# A nanobody against a DUF721 protein from Bacteroidales

A tyrosine stands out on the surface of this target, a DUF721 domain-containing protein from Bacteroidales. It offers a binder both a ring to lean against and a hydroxyl for hydrogen bonding, within a site built mostly of helices. All structures and binding effects described here came from computation, and none was measured.

Target sequence, possibly one domain of the protein: MEKREAKRLSEILPNVVGTVFGTDCQLRILESRAIEFWPEVIGSVAAAYTSDLKFVNGTLIVKVSSPILRHELFMQCAVLVEKLNKKVGEKVVLKILFR

Starting nanobody (VHH): EVQLVESGGGLVQAGDSLRLSCTASGRTLSVYIMAWFRQAPGKEREFVSVIIWFDGKTDYADSVRGRFSISADSAKNTVYLQMNSLKPEDTAVYYCAVGSILTNDSPPTEGAYDHWGQGTQVTVSS

This is the structural model for those sequences.
């Protein structure tokens, strides 16, 4: 056992717990914030055509009720990812999938 | 660049009907919202009607609901405003406007629209 045992357990334990449990909690919080910012990012008109937003492994999945709007949003995916992450303040959205 | 040309304005009598046209050129309208606004002398420009191009959903100002009808002809890239039962208070310059479905503004507000026509005069005499 190396230097890890030499550190105080209180300094290591919060980081270990934060990595296993707290990192997941922080990620879910950031993901929820991204979903909350969605209408502001795409506008309230277009947002009315979207539903069932959820994250799977950094991918925000969005149901879009209009095929025409779905195609347009797909063409702007990179811009939407950038705007959404800027609103959250962290890179939480890796990509958006429109279904 | 989108260009909008209104037509169909004129002088009519109260109770008459009139149909305005707004033809768009320069880009596709598939993901656009299109609206009519009007401005009477000495008043602020006000919302009249809006249509969502791709699914035809519409809305109207309360003052015209039931009398005016907005529609679209995708083959001609044209939006129409059918104005029935015209009243002297409908006298105004009517403007066509277009904006993105991705606007952050509410459709009744002018901020929702990127491009505006030059307007067509409608005068309703008593």
């Amino acid at each position: 056992m190396e230097k890890r045992e030499a550190k105080r357990l209180s300094e290591i334990l919060p980081n270990v717990v934060g990595t296993v449990f707290g990192t997941d909690c922080q990620l879910r919080i950031l993901e929820s914030r991204a979903i909350e910012f969605w209408p502001e990012v795409i506008g309230s008109v277009a947002a009315a055509y979207t539903s069932d937003l959820k994250f799977v492994n950094g991918t925000l999945i969005v149901k879009v009720s209009s095929p025409i709007l779905r195609h347009e949003l797909f063409m702007q995916c990179a811009v939407l990812v950038e705007k959404l992450n800027k609103k959250v303040g962290e890179k939480v959205v890796l990509k958006i999938l429109f279904r | 660049e989108v260009q909008l040309v209104e037509s169909g304005g004129g002088l009519v009598q109260a109770g008459d009907s009139l149909r305005l046209s707004c033809t768009a050129s320069g880009r596709t309208l598939s993901v656009y919202i299109m609206a009519w606004f009007r401005q009477a002398p000495g008043k602020e420009r006000e919302f009249v009607s809006v249509i969502i191009w791709f699914d035809g959903k519409t809305d109207y100002a309360d003052s015209v609901r039931g009398r005016f009808s907005i529609s679209a002809d995708s083959a001609k890239n044209t939006v129409y405003l059918q104005m029935n039962s015209l009243k002297p208070e409908d006298t105004a310059v009517y403007y066509c406007a277009v904006g993105s479905i991705l606007t952050n503004d509410s459709p009744p507000t002018e901020g929702a629209y990127d491009h505006w026509g030059q307007g067509t005069q409608v005068t309703v005499s008593s």

Residues are numbered sequentially along each chain, without an antibody numbering scheme. In the starting model, the binder's CDR2 gathered Ile52, Phe54 and Asp55 around that tyrosine, the target's Tyr49. CDR3 met the target from Gly43 to Ala46 and at Leu73, while Val31 of CDR1 rested against the target's Glu72.

Every change below was made in the binder. Each variant was built on, and compared with, the best design up to that point, called the working design.

## CDR2 and the surface around the target's Tyr49

With Phe54 to Val and Lys57 to Met, the binder's predicted engagement with the target was severely impaired. Phe54 had spanned the target's Tyr49, Ser66, Ile68 and Leu69, whereas Lys57 only grazed Tyr49. Valine may have been too short to cover that largely hydrophobic patch, but the variant could not be placed reliably on the target, so its contacts are unknown.

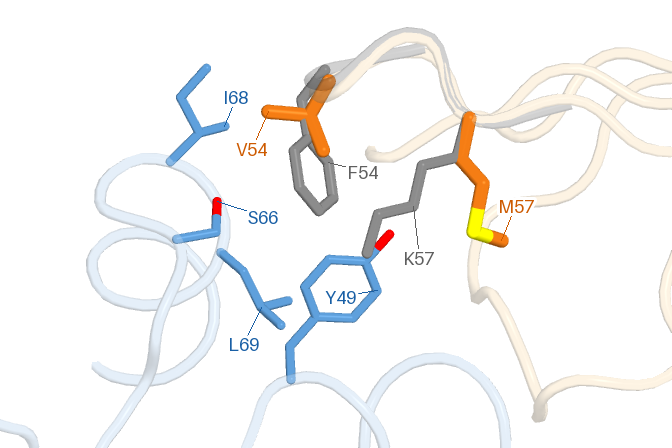
Phe54 to Val and Lys57 to Met, laid onto the earlier design's pose near the target's Tyr49, Ser66, Ile68 and Leu69, with old side chains gray, new ones orange and target residues blue. Dashes in these pictures mark polar contacts in a single prediction; the description keeps to bonds found in a majority of the models.

For Ile52 to Arg with Phe54 to Leu, the computed effect on binding was strongly unfavorable. Both original side chains had lain against the target's Tyr49, and no dependable arrangement emerged without them. Arginine put a long, charged group where a compact hydrophobic one had been, which may have compounded the loss of the aromatic ring.

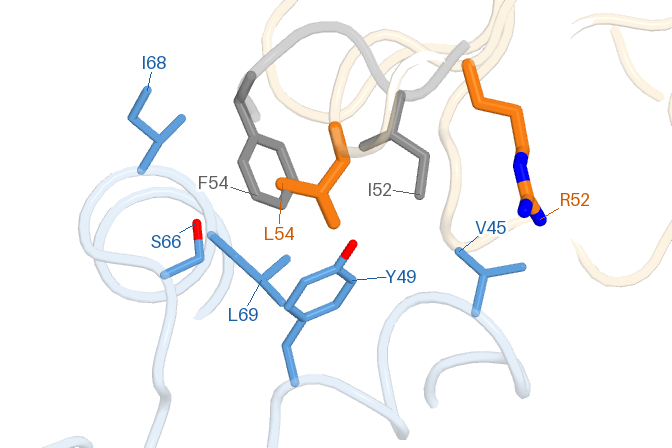
Phe54 to Leu and Ile52 to Arg beside the target's Val45, Tyr49, Ser66, Ile68 and Leu69.

When Phe54 to Asn was paired with Ile101 to Asn, predicted affinity fell sharply. Ile101, in CDR3, had nestled against the target's Val45 and Ala46 and shared a backbone hydrogen bond with Ala46. The variant's position was uncertain, but polar amides would be expected to suit both greasy surfaces poorly. The starting sequence remained the working design.

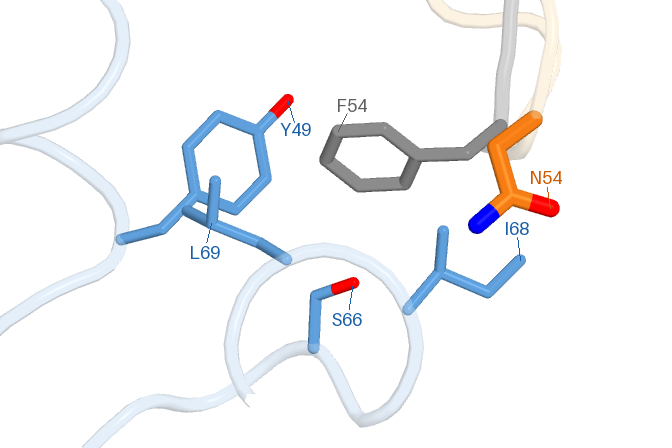
Phe54 to Asn, laid onto the earlier design's pose among the target's Tyr49, Ser66, Ile68 and Leu69.

## The flanks at the target's Gly43 and Glu72

Once the binder took on Lys57 to Asp and Asn104 to Arg, its modelled engagement was much weaker. Asn104 of CDR3 had hydrogen bonded to the backbone of the target's Gly43. Arginine may have been too long to sit there, although the charge reversal at position 57 could also have mattered, and no trustworthy model separated the two.

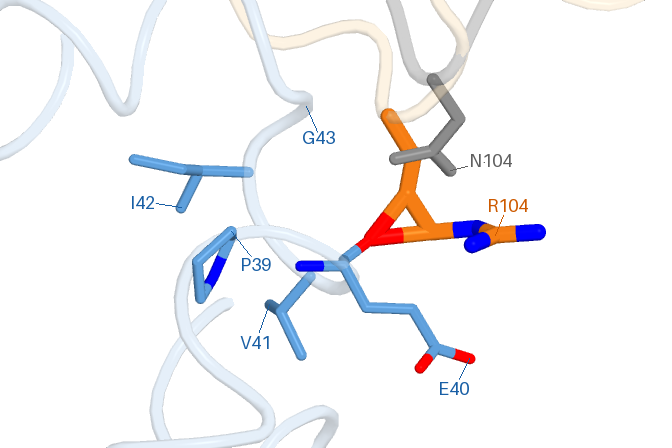
Asn104 to Arg beside the target's Pro39, Glu40, Val41, Ile42 and Gly43.

The combination of Val31 to Ala, Asp55 to Leu and Asn104 to Ser had a strongly unfavorable predicted effect. The binding geometry was unresolved, but leucine could not have kept the hydrogen bond from Asp55 to the target's Tyr49. Alanine also offered less surface to the target's Glu72, and serine shortened the side chain that had reached Gly43.

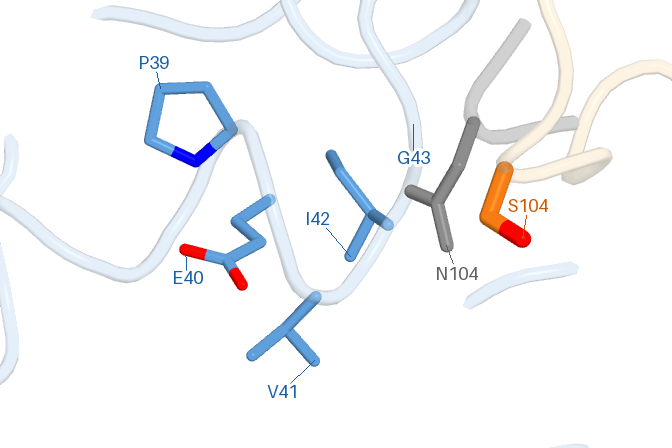
Asn104 to Ser next to the target's Pro39 through Gly43.

After Val31 to His, Phe54 to Met and Asp105 to Val, expected affinity decreased. Histidine brought a polar ring to the position facing the target's Glu72, methionine replaced the ring beside Tyr49, and Asp105 had made no lasting contact. With no reliable placement of the variant, the loss could not be traced to any one change, and it too was set aside.

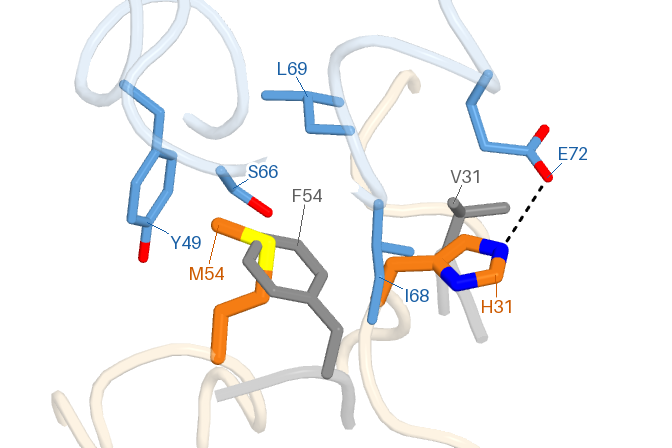
Phe54 to Met and Val31 to His near the target's Tyr49, Ser66, Ile68, Leu69 and Glu72.

With Phe54 to Met and Asn104 to Thr, predicted engagement was enhanced. Met54 covered the same target residues as phenylalanine had, suggesting that a long, flexible hydrophobic chain could stand in for the ring. Thr104 gave up the hydrogen bond to the target's Gly43 and only brushed Glu40, Val41 and Gly43. The binder's Ile52 also eased away from the target's Tyr49, and its Ile101 from Ala46, so the contacts did not explain the gain. This became the working design.

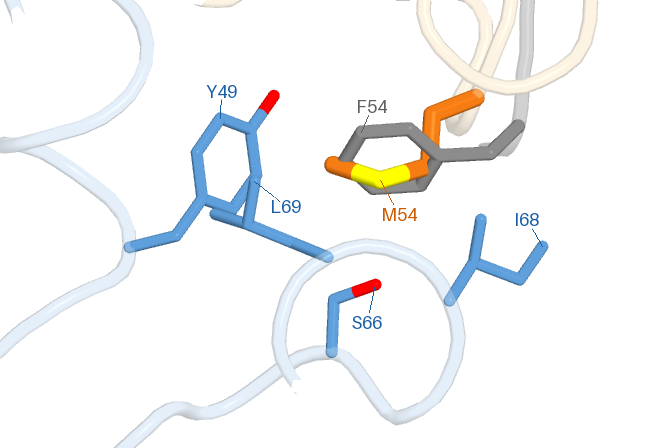
Phe54 to Met among the target's Tyr49, Ser66, Ile68 and Leu69.

For Val31 to Leu, Thr103 to Ser and Pro108 to Tyr, the computed effect was favorable. Where valine had met only the target's Glu72, the longer leucine also reached Ile68 and Leu69, while Met54 let go of Leu69. In CDR3, Ser103 stayed in light contact with the target's Ile42 to Ser44, position 108 remained without a steady partner, and Ile101 showed its backbone hydrogen bond to Ala46. Leucine's wider hydrophobic reach was a plausible source of the gain, though it was not tested alone. All three changes were carried forward.

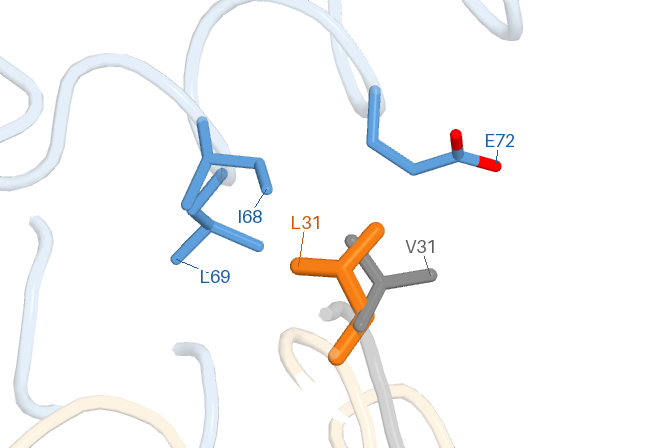
Val31 to Leu against the target's Ile68, Leu69 and Glu72.

## The center, between the target's Val45 and Leu73

When Met54 to Phe came with Leu102 to Ser and Pro107 to Leu, predicted affinity dropped steeply, and the complex could not be modelled with confidence. Phenylalanine had been accommodated at the start, which made the CDR3 changes likelier suspects. Leu102 had loosely touched a surface that included the target's Ile42, Leu69 and Leu73, a poor setting for a small polar residue. Pro107 had rested on the target's Val45 and may also have stiffened the loop.

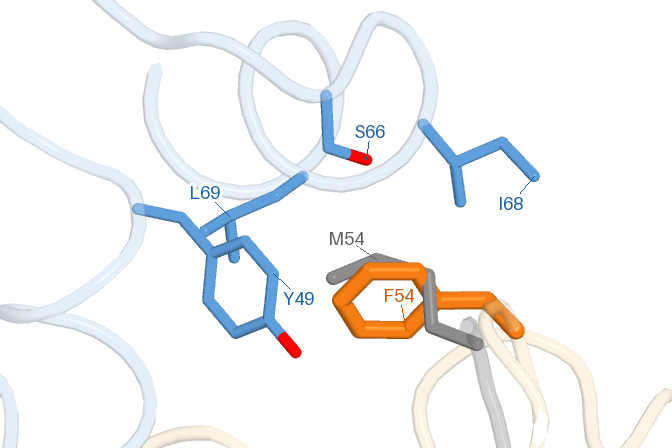
Met54 to Phe near the target's Tyr49, Ser66, Ile68 and Leu69.

Once the binder carried Asp55 to Tyr and Ile101 to Glu, its expected engagement was badly impaired. Tyrosine displaced the small carboxylate that hydrogen bonded to the target's Tyr49. Glutamate put a charge where Ile101 had lain against the target's Val45, Ala46 and Tyr49. Either could have been costly, and the variant found no convincing orientation.

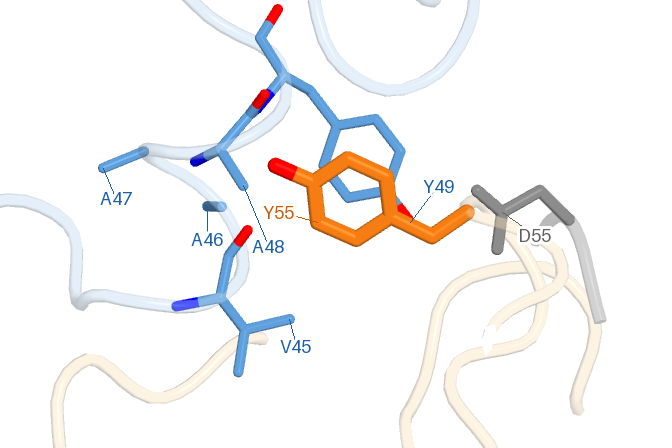
Asp55 to Tyr, laid onto the earlier design's pose beside the target's Val45 through Tyr49.

The pairing of Ile52 to Ala and Leu102 to Ile had a strongly unfavorable modelled effect. Ile52 had by then settled against the target's Val45 and Tyr49, but alanine merely skimmed Tyr49. Ile102 actually sat more closely against the target's Ile42, Leu69, Glu72 and Leu73, and Ser103 gained a backbone hydrogen bond to Ile42. Alanine may have left a gap, or the branched isoleucine may have strained CDR3.

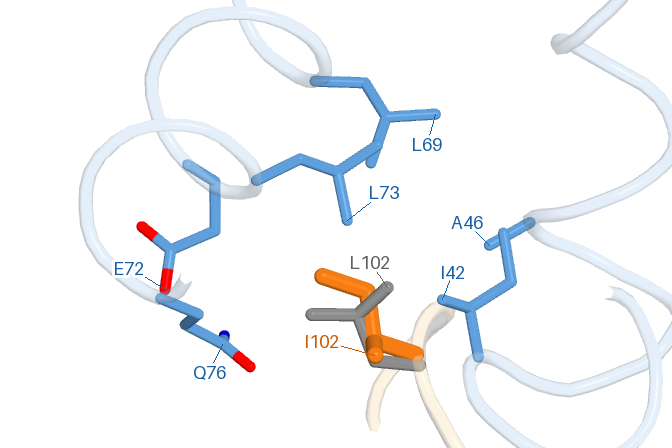
Leu102 to Ile among the target's Ile42, Ala46, Leu69, Glu72, Leu73 and Gln76.

After Ile52 to Val and Ser103 to Pro, predicted affinity decreased greatly. Valine kept only a light touch on the target's Val45 and Tyr49. Pro103 pressed against the target's Ile42, and Leu102 drew closer to Ile42, Ala46 and Leu69, but Ile101 lost its backbone hydrogen bond to Ala46. Proline restricts the backbone and may have pulled the loop out of register. None of these four variants replaced the working design.

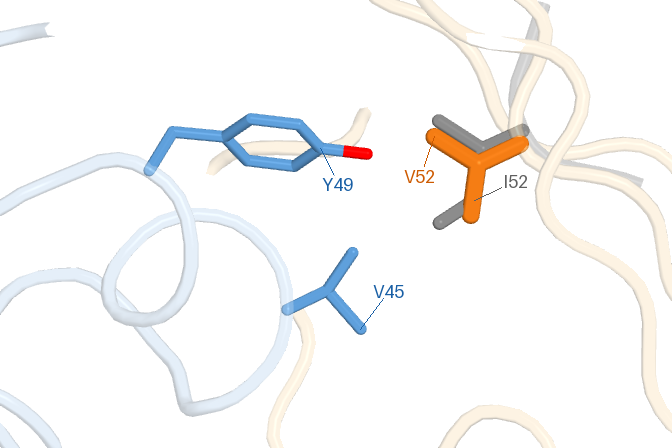
Ile52 to Val beside the target's Val45 and Tyr49.

## CDR3 along the target's Glu40 to Ala46

With Asp55 to Phe, Ser103 to Arg and Thr104 to Val, computed engagement was far weaker. Phenylalanine could not hydrogen bond to the target's Tyr49, arginine added bulk and charge near Ile42 to Ser44, and valine removed a hydroxyl near Gly43. The new contacts could not be established, but every replacement of Asp55 had now accompanied a large predicted loss.

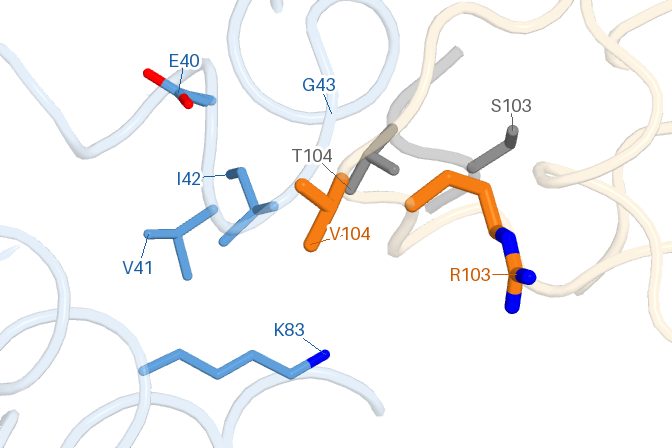
Thr104 to Val and Ser103 to Arg with the target's Glu40, Val41, Ile42, Gly43 and Lys83.

For Ile101 to Tyr with Thr104 to Ile, the expected effect was strongly unfavorable, and no credible fit was found. Tyrosine may have been too large for the space isoleucine filled by the target's Val45, Ala46 and Tyr49. The new isoleucine also lacked threonine's polarity beside the target's Glu40 and Gly43. Both variants were discarded.

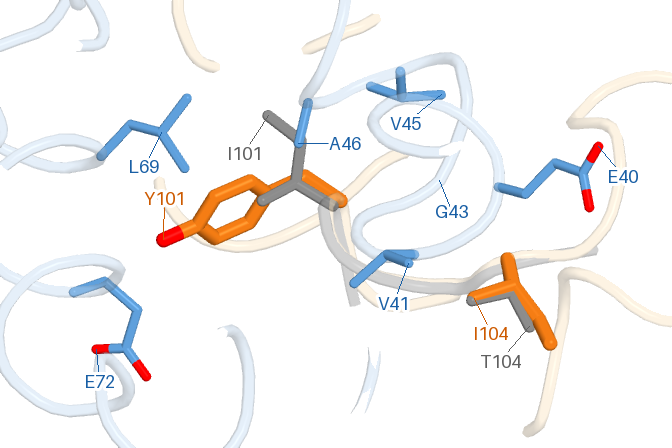
Ile101 to Tyr and Thr104 to Ile with the target's Glu40, Val41, Gly43, Val45, Ala46, Leu69 and Glu72.

## The CDR loops around the target's Val45 and Tyr49

When Tyr32 to His joined Ile52 to Val, predicted affinity increased. Position 32, in CDR1, had no stable target contact before or after, and Val52 touched the target's Val45 and Tyr49 more lightly than isoleucine had, so the contacts offered no explanation. Valine's presence here did suggest that proline had been the liability in their earlier pairing. This variant became the working design.

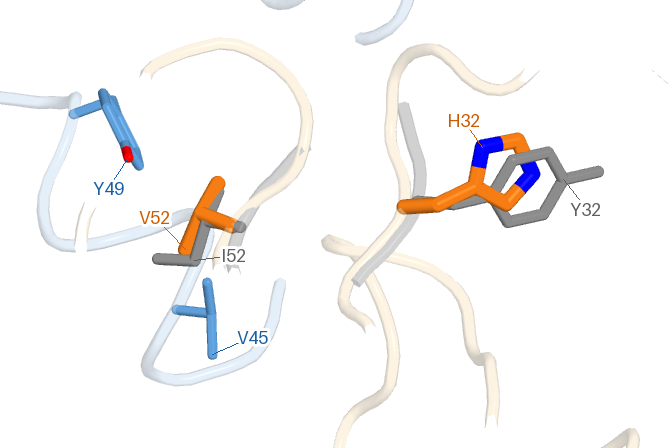
Ile52 to Val and Tyr32 to His, shown with the target's Val45 and Tyr49.

Once the binder took on Ile33 to Leu, Ser103 to Val and Thr104 to Tyr, its modelled engagement was greatly impaired. Leu33 of CDR1 firmed up a faint contact with the target's Val45, Tyr104 leaned on Glu40, and Val103 kept serine's light contacts. However, Ile101 lost its hold on the target's Tyr49. Added bulk at the edges may have shifted this central residue.

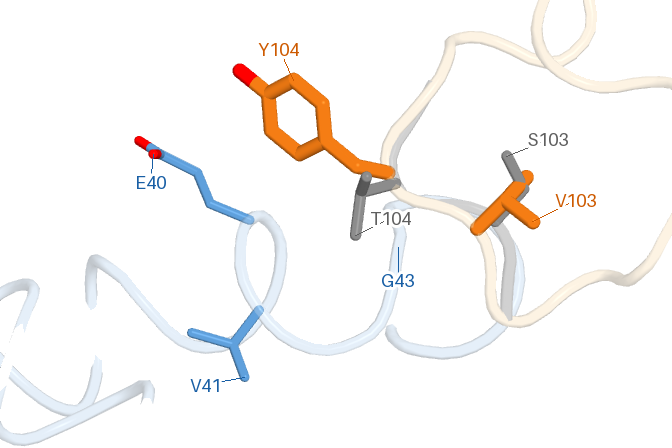
Thr104 to Tyr and Ser103 to Val near the target's Glu40, Val41 and Gly43.

The combination of Met54 to Ile and Pro107 to Leu had an unfavorable predicted effect. Isoleucine kept the target's Tyr49 but no longer reached Ser66, perhaps because it is shorter than methionine. Leu107 still met the target's Val45, though without proline's rigidity, and Val52 moved closer to Tyr49. The working design was retained.

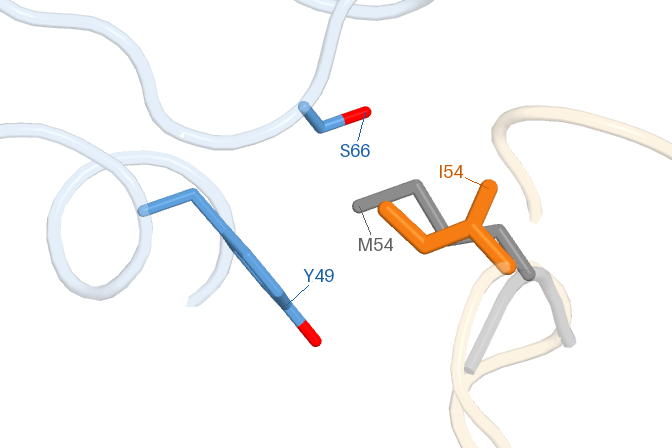
Met54 to Ile beside the target's Tyr49 and Ser66.

## What the target asks of a binder

The best design overall was the one that added His32 and Val52 to Leu31, Met54, Ser103, Thr104 and Tyr108. Its predicted binding was far better than that of the start, and its interface was modelled with confidence.

Final nanobody: EVQLVESGGGLVQAGDSLRLSCTASGRTLSLHIMAWFRQAPGKEREFVSVIVWMDGKTDYADSVRGRFSISADSAKNTVYLQMNSLKPEDTAVYYCAVGSILSTDSPYTEGAYDHWGQGTQVTVSS

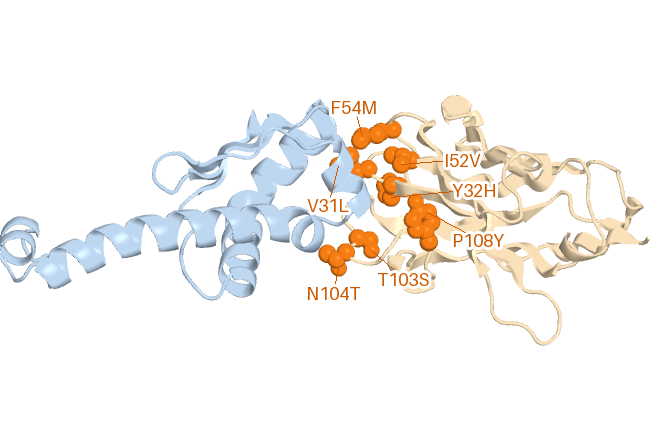
The whole final complex, with the target pale blue, the binder pale orange and side chains that differ from the start as orange spheres.

Because changes always came in groups, the preferences at single positions remain inferences. Around the target's Tyr49, the predictions favored a hydrogen-bonding aspartate at binder position 55 and a hydrophobic side chain at 54 long enough to reach Ser66, with methionine in the best design. A medium, branched valine or isoleucine suited position 52. Leucine at 31 covered the target's Ile68, Leu69 and Glu72.

In CDR3, the predictions favored Ile101 against the target's Val45, Ala46 and Tyr49, with its backbone bonded to Ala46. They also favored Leu102 by the target's Leu69, Pro107 on Val45, and small polar residues near Gly43, namely serine at 103 and threonine at 104.

They argued against short or branched residues at 54, any loss of Asp55, charged or polar groups at 52, 101 and 102, and bulky, hydrophobic or proline replacements at 103 and 104. Closer packing at the margins brought no predicted benefit in the variants where Ile101 lost one of its central contacts.